# Nanobody design against gas vesicle protein GvpG

Target, GvpG from *Brockia lithotrophica*: MDAGTSDSIFYVRELLARFGARIYLGKRQWELEWMEEELDELFESGLILREEYLKAKRILSRELRELAHTSDVSESPAEGE

Starting nanobody, numbered sequentially rather than by an antibody scheme: EVQLVESGGGLVQTGGSLRLSCTASGSILSFFLMGWYRQVPGTQYELVAGIYRSGRIFYEDSVKGRFTISRDNAKNTLYLQMNSLKPEDTGMYYCAGYYAVSPLSSWGQGTQVTVSS

The predicted pose of the binder on its target:
Amino acid sequence: MDAGTSDSIFYVRELLARFGARIYLGKRQWELEWMEEELDELFESGLILREEYLKAKRILSRELRELAHTSDVSESPAEGE
Amino acid sequence: EVQLVESGGGLVQTGGSLRLSCTASGSILSFFLMGWYRQVPGTQYELVAGIYRSGRIFYEDSVKGRFTISRDNAKNTLYLQMNSLKPEDTGMYYCAGYYAVSPLSSWGQGTQVTVSS
Repeated sequence: MDAGTSDSIFYVRELLARFGARIYLGKRQWELEWMEEELDELFESGLILREEYLKAKRILSRELRELAHTSDVSESPAEGE
Repeated sequence: EVQLVESGGGLVQTGGSLRLSCTASGSILSFFLMGWYRQVPGTQYELVAGIYRSGRIFYEDSVKGRFTISRDNAKNTLYLQMNSLKPEDTGMYYCAGYYAVSPLSSWGQGTQVTVSS
């Protein structure tokens, strides 16, 4: 996606969607952690490439750090409020 | 499909403890994630604790330090130890299990926890 519509989390969502992964946990932090666990399972099973796995893990780590930082400064993530 | 049955609920005073059990009809390691939800009638379900197959555990903030999730794989049982109970913890508690890369889930019928003042 270009700069106006680029969303790195969309990369992870699309990767997981290829395998039908969906869950409702009620909190964005838990859903991001679910995505990490799903990625680990897919990689260990040989279903995704190492490059795909490493890219997705970096994106999720960043999203989790940003979520924690936004909460610390009393500002909610735009979509996950 | 693995079936789940909860037990251990009851009436307890504020400050008391209860231990919930969730016994599975098969291996609990067939679930990618197991967790405990609770609901006060007329409200949405609230996930209070979860444990991944990997062993990673998480808790809802209001129960951290008071509730402990654990499992016994040999007995195919998931536990929720609830200490320092408050009236706000009152609700129907459900055990749930989710399969990896699947929309499928298993839920028990629930066990009532009532915390009196």

All structures and outcomes here came from computation, and no affinity was measured.

## CDR3 and the CDR1 side chain at position 32

Design 1 made two replacements in the binder's CDR3, Y98→F and V101→G. Y98 had rested against target I23 and W34, while V101 had contacted target F19, E38 and L42 and hydrogen-bonded to E38 through its backbone. The design ranked higher and became the current lead. F98 kept the same partners, G101 only grazed target F19, G20 and A21, and binder L33 gained contact with target L25. Glycine may have let the loop settle more comfortably, although neither replacement was tested alone.

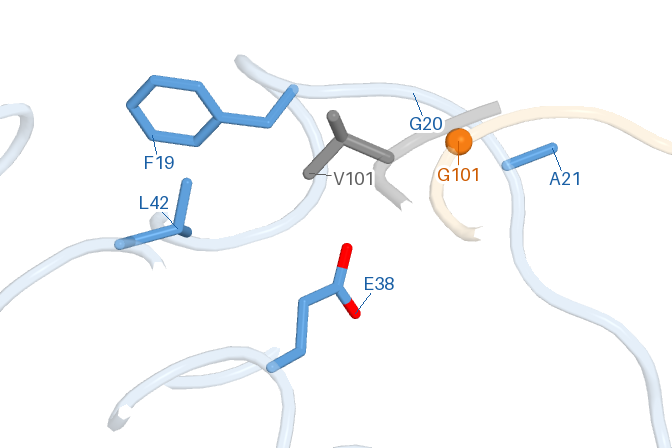
V101→G near target F19, E38 and L42, with the old side chain in gray, the new one in orange and target residues in blue. In every panel, a dashed line is a polar contact in that particular model; the text follows the consensus of the predictions, so the two can differ.

Design 2 combined F32→M in CDR1 with Y52→S in CDR2. F32 had lain against target W34, E37, E38 and E41; Y52 had contacted W34 and E37 and hydrogen-bonded to the W34 backbone. Predicted binding was reduced. The binder could not be placed reliably, perhaps because two rings covering the target's tryptophan had gone at once.

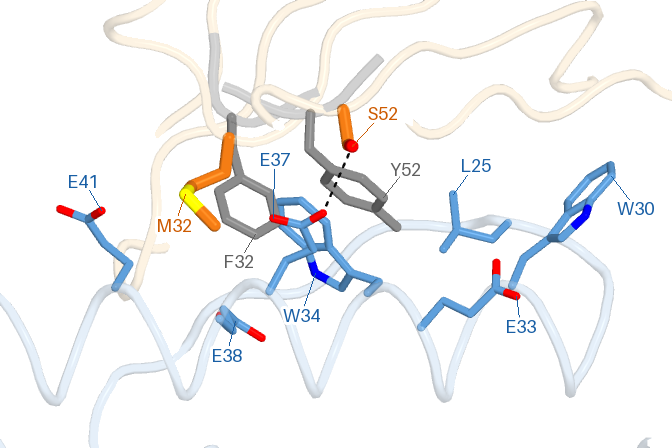
F32→M and Y52→S beside target W34, E37, E38 and E41.

Design 3 tested F32→Y alone, adding a hydroxyl to the ring that faced target W34 and its neighboring glutamates. It ranked below the current lead. No dependable pose emerged, but the result suggested little room for a longer, more polar side chain.

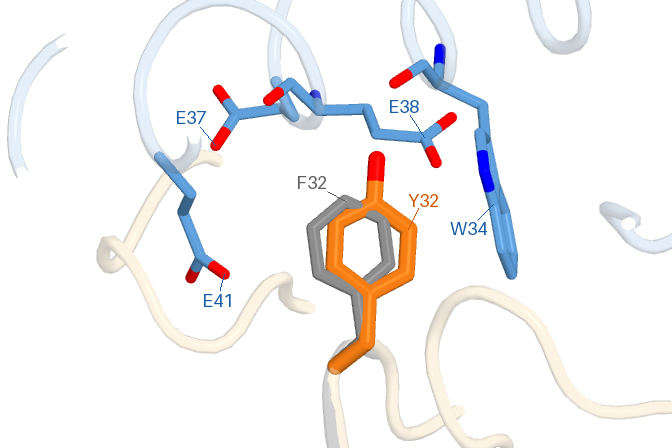
F32→Y laid onto the earlier design's pose, with target W34, E37, E38 and E41.

Design 4 paired F32→Y, at that same helical surface, with G101→W, where glycine had skimmed target F19, G20 and A21. The pair was predicted to destabilize the complex severely, and the binding geometry was uncertain. Since tyrosine alone had cost less, the bulky tryptophan probably added a penalty of its own.

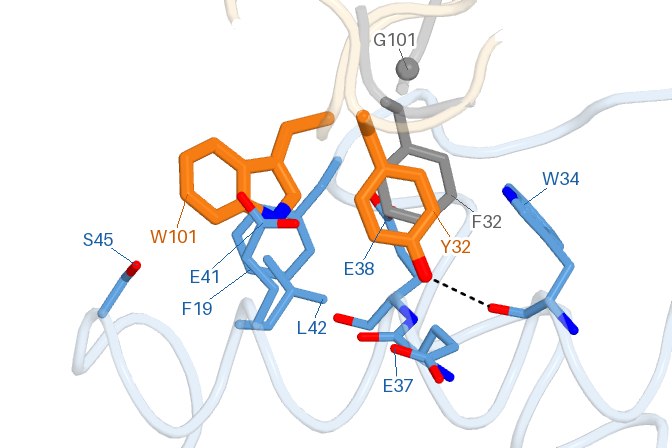
F32→Y and G101→W among target F19, W34, E38, E41 and L42.

Design 5 used F32→L, exchanging the ring against target W34, E37, E38 and E41 for a branched aliphatic group. Predicted binding was improved, and this became the current lead. L32 kept all those partners except E41, which binder A100 now contacted, and the G101 backbone formed a hydrogen bond to target E38. A smaller hydrophobic residue in CDR1 apparently allowed CDR3 to approach the helix more closely.

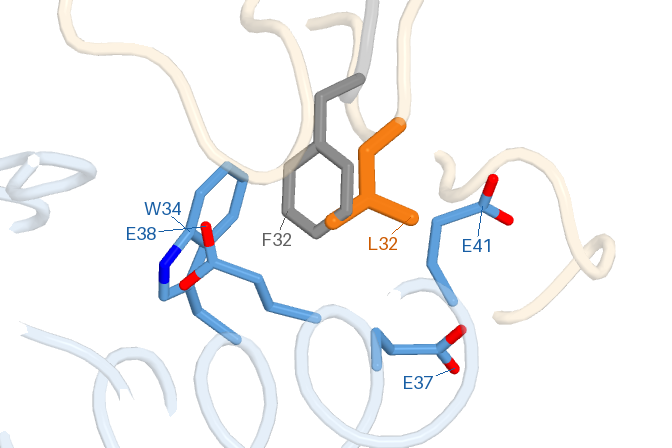
F32→L beside target W34, E37, E38 and E41.

## CDR2 and CDR3 along the acidic helix

Design 6 introduced R53→V in CDR2 and S102→G in CDR3. R53 had formed a salt bridge with target E41, whereas S102 had merely brushed target F19, G20, A21 and E38. The design ranked far lower. V53 found no consistent partner, G102 remained peripheral, and binder A100 lost its contact with E41. Removing a positive charge from such an acidic surface was the likelier cause, though the glycine could have contributed.

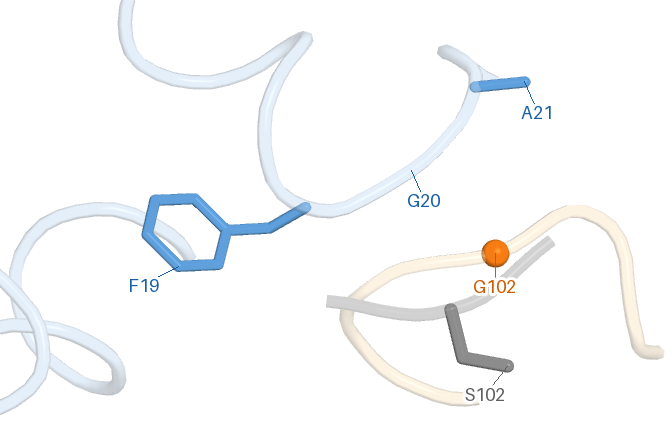
S102→G near target F19, G20 and A21.

Design 7 brought together Y52→N, F98→L and G101→F. Y52 had engaged target W34 and E37, F98 had contacted I23 and W34, and the G101 backbone had bonded to E38. The combination was expected to hurt greatly. Without a trustworthy pose, the loss of two rings could not be separated from possible crowding at position 101.

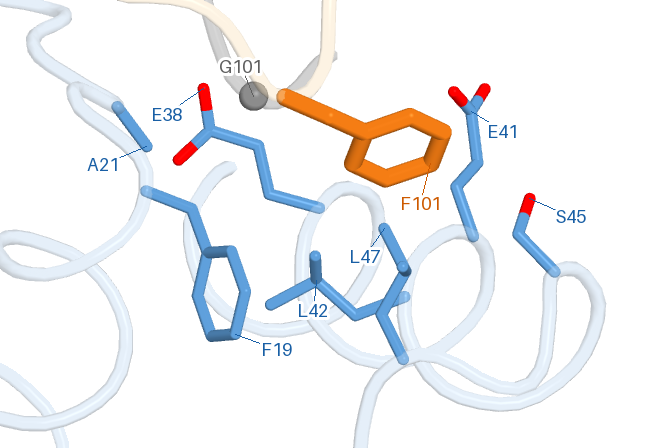
G101→F with target F19, A21, E38, E41 and L42.

Design 8 carried S54→K, F98→Y and A100→S. S54 had hydrogen-bonded to target E37, F98 had lain against I23 and W34, and A100 had touched E41. These replacements were predicted to stabilize the complex, making this design the current lead. K54 reached target D40 and E44 to form salt bridges, and S100 added a hydrogen bond to E38 while staying against E41. Y98 kept I23, but it and binder L32 and L33 all lost contact with target W34. The new polar interactions plausibly outweighed that loss, although no single replacement could be credited.

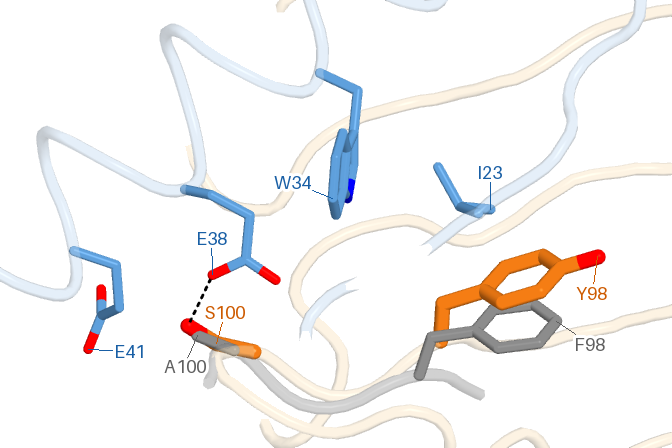
A100→S and F98→Y beside target I23, W34, E38 and E41.

Design 9 comprised L32→F, Y52→H and Y59→R. L32 had contacted target E37 and E38, Y52 had sat against W34 and E37, and Y59 had only grazed W30. Predicted binding was sharply reduced, and the model gave no reliable arrangement. Restoring phenylalanine undid an earlier gain, and the smaller, more polar histidine may have covered W34 poorly.

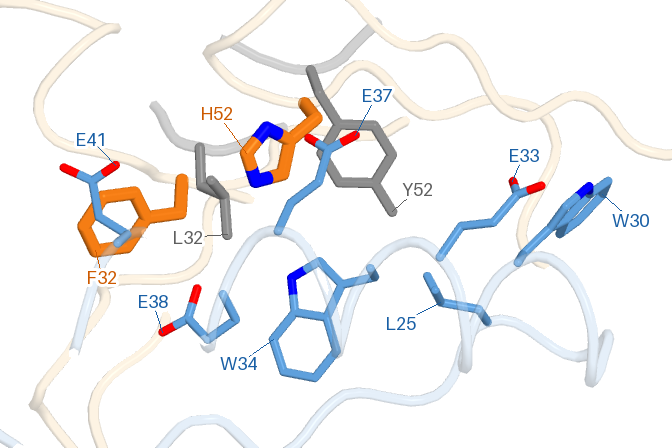
Y52→H and L32→F near target W34, E37, E38 and E41.

## The surface around target I23 and W30

Design 10 made the replacements F58→I, Y98→F and P103→R, whose original residues had touched target W30, I23 and G20, respectively. It ranked lower. I58 and F98 kept their partners and binder L32 regained target W34, but the binder's framework residue L47 lost target L25. R103 lay close to target R22, so repulsion between like charges was one plausible cost.

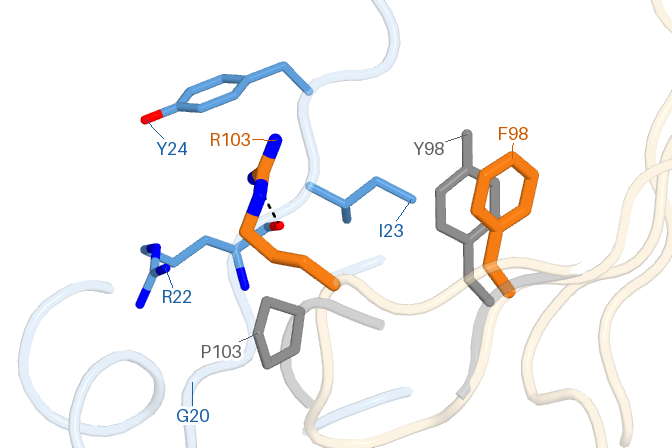
P103→R and Y98→F near target G20, R22, I23 and Y24.

Design 11 changed only the CDR3 tyrosine resting on target I23, through Y98→L. The replacement was expected to hurt. Yet L98 touched both I23 and W34, and binder L32 also recovered W34, so the contacts did not explain the result. An aromatic ring may have filled this space or supported the loop better.

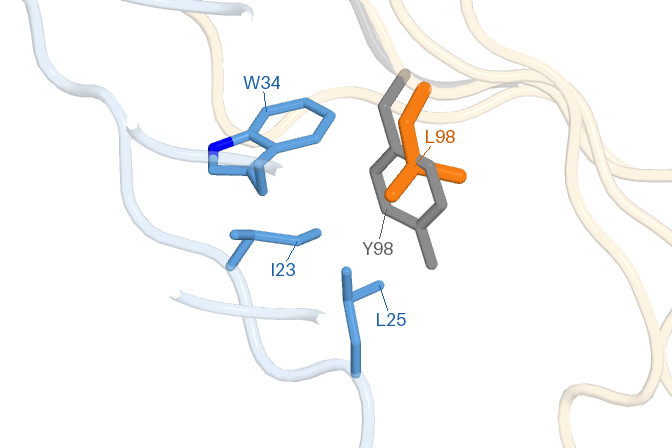
Y98→L with target I23, L25 and W34.

Design 12 combined R56→K, G101→S and S102→D. R56 had lain along target E33 and E37, with salt bridges to E36 and E37; G101 had bonded to E38 through its backbone, and S102 had skimmed the loop around target G20. The design fell far below the current lead. K56 made no salt bridges and binder P103 lost G20, although S101 kept the backbone bond and binder L32, L33 and Y98 regained target W34. Lysine probably could not reproduce the reach of arginine's broad guanidinium group, and D102 brought negative charge toward an acidic target.

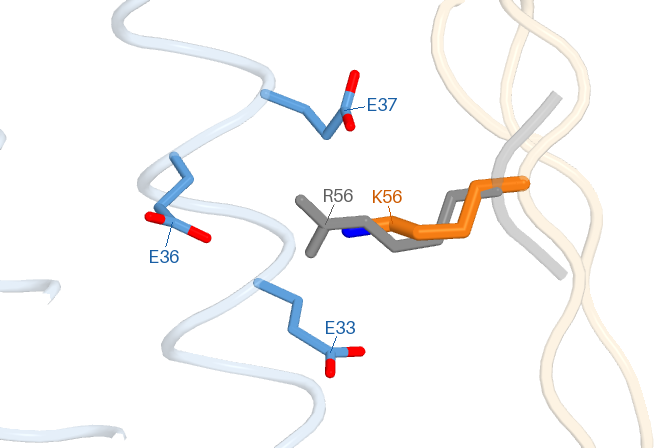
R56→K beside target E33, E36 and E37.

Design 13 placed β-branched residues at two positions with L33→I and Y98→V. L33 had contacted target L25, and Y98 target I23. Predicted binding was reduced. Both new side chains touched I23, position 33 no longer met L25, and binder R56 lost its salt bridge to target E36. The altered shapes may have shifted the binder slightly on the target.

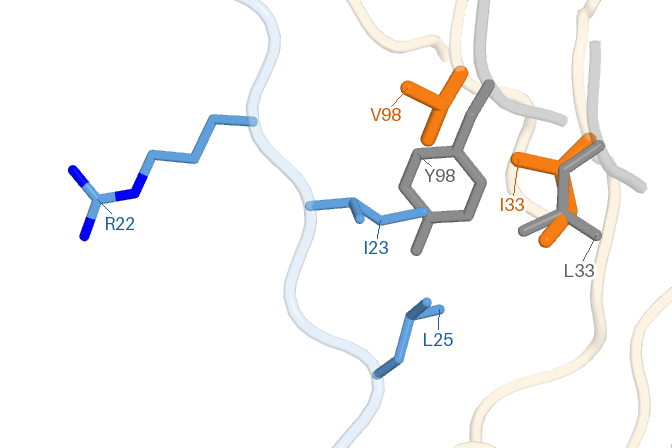
L33→I and Y98→V near target R22, I23 and L25.

## CDR2 and its neighbors around target W34

Design 14 removed a hydroxyl through Y52→F. The tyrosine had contacted target W34 and E37 and hydrogen-bonded to the W34 backbone. Predicted binding was essentially unchanged, and the current lead was retained. F52 lost the hydrogen bond but lay against target E33, W34 and E37, suggesting that the ring supplied most of this position's value.

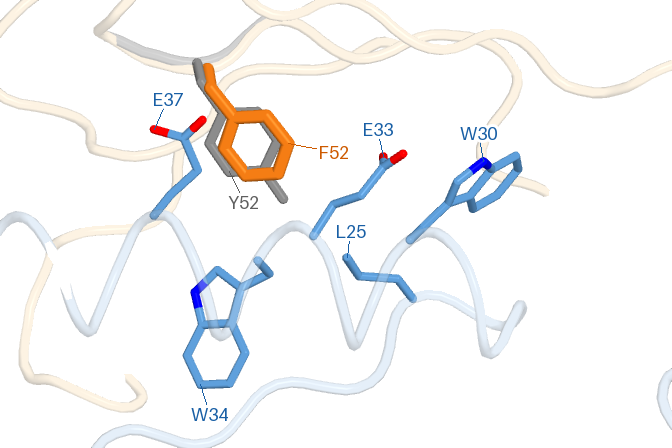
Y52→F beside target E33, W34 and E37.

Design 15 joined Y52→K, R56→K and S100→H. Y52 had covered target W34, R56 had paired with E36 and E37, and S100 had hydrogen-bonded to E38. The set was predicted to destabilize the complex greatly. No pose could be trusted, but an extra positive charge apparently did not compensate for disturbing these specific interactions.

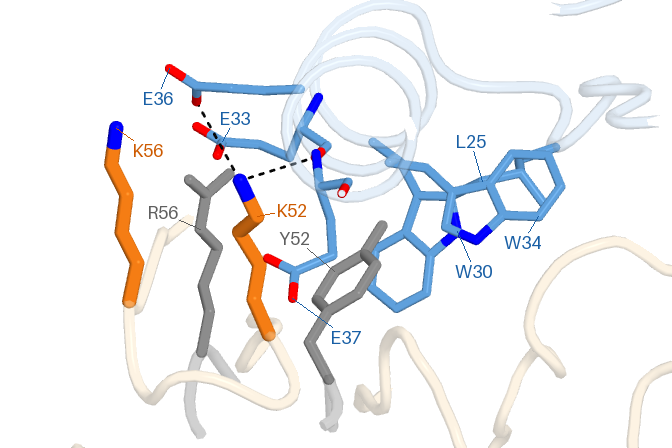
Y52→K and R56→K near target E33, W34, E36 and E37.

Design 16 contained L32→E and Y59→P. The leucine had rested on target E37 and E38, and the tyrosine had lightly touched W30. It ranked much lower, with no clear placement of the binder. Glutamate would be expected to repel the target's carboxylates, while proline could have distorted the strand leaving CDR2.

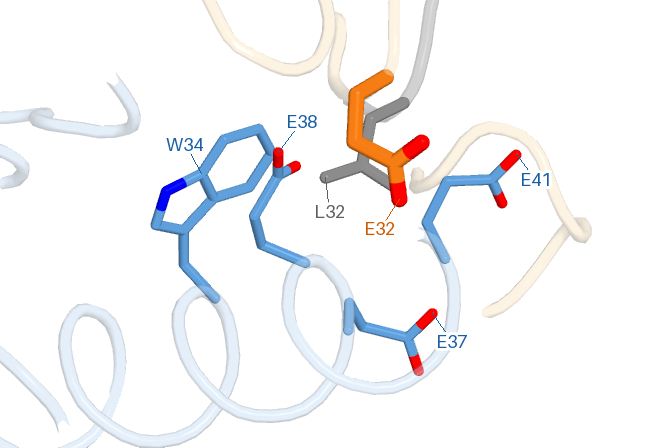
L32→E with target W34, E37, E38 and E41.

Design 17 introduced R56→L, F58→L and G101→F. R56 had formed salt bridges with target E36 and E37, F58 had contacted W30, and G101 had made its backbone bond to E38. Predicted binding was greatly reduced. L56 only brushed E37, while L58 kept W30. F101 retained the backbone bond and reached target E41 and L42, but binder S100, P103 and L47 lost their interactions with target E38, G20 and L25, respectively. Lost charge pairing and a displaced CDR3 were both likely costs.

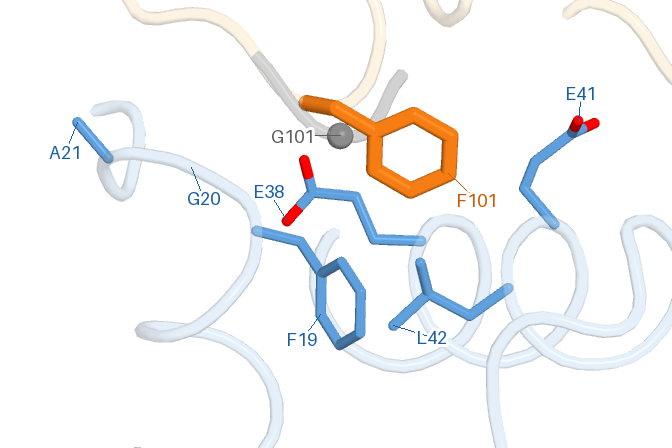
G101→F among target F19, G20, E38, E41 and L42.

Design 18 made the replacements F58→W, Y59→F and Y98→I. F58 had lain against target W30, Y59 had just reached it, and Y98 had contacted I23. Together they were expected to hurt severely, and the pose was unresolved. Crowding by the larger ring at 58 and loss of the ring at 98 were possible explanations.

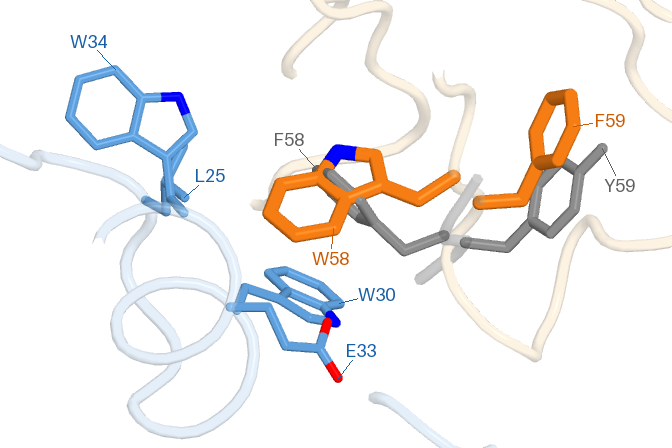
F58→W and Y59→F near target L25, W30, E33 and W34.

## What the target wants from a binder

Design 8 was the best overall, ranking far above the start with a moderately confident predicted interface. It carried F32→L, S54→K, A100→S and V101→G, with position 98 back to tyrosine.

Its sequence: EVQLVESGGGLVQTGGSLRLSCTASGSILSFLLMGWYRQVPGTQYELVAGIYRKGRIFYEDSVKGRFTISRDNAKNTLYLQMNSLKPEDTGMYYCAGYYSGSPLSSWGQGTQVTVSS

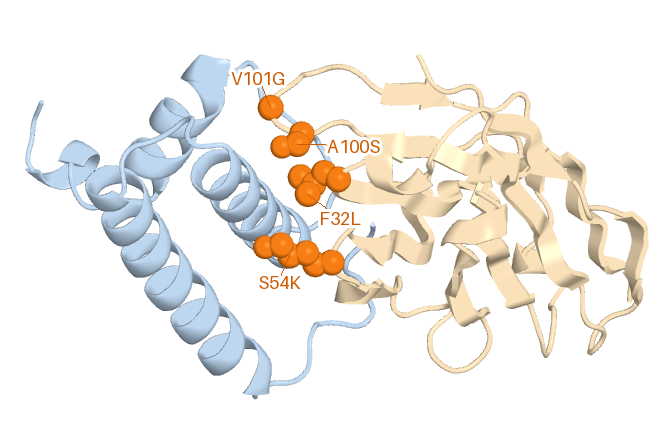
The final complex, with the target in pale blue, the binder in pale orange and side chains that differ from the start as orange spheres.

The predictions favored positive residues in CDR2 facing the target's acidic helix: R53 for E41, K54 for D40 and E44, and arginine rather than lysine at 56 for E36 and E37. They also favored aromatic binder residues against hydrophobic target surfaces: tyrosine or phenylalanine at 52 for W34, F58 for W30, and a ring at 98 for I23. Leucine suited position 32, while the small S100 and G101 hydrogen-bonded to target E38. In the binder's framework, L47 and E60 met target W30, and D61 paired with target K27.

The predictions argued against tyrosine at 32 and leucine at 98. Less certainly, because these changes came in combinations, they disfavored bulk at 101, loss of the CDR2 arginines, acidic residues facing the helix and positive charge near target R22. Extra contact with target W34 was not enough by itself to improve predicted binding.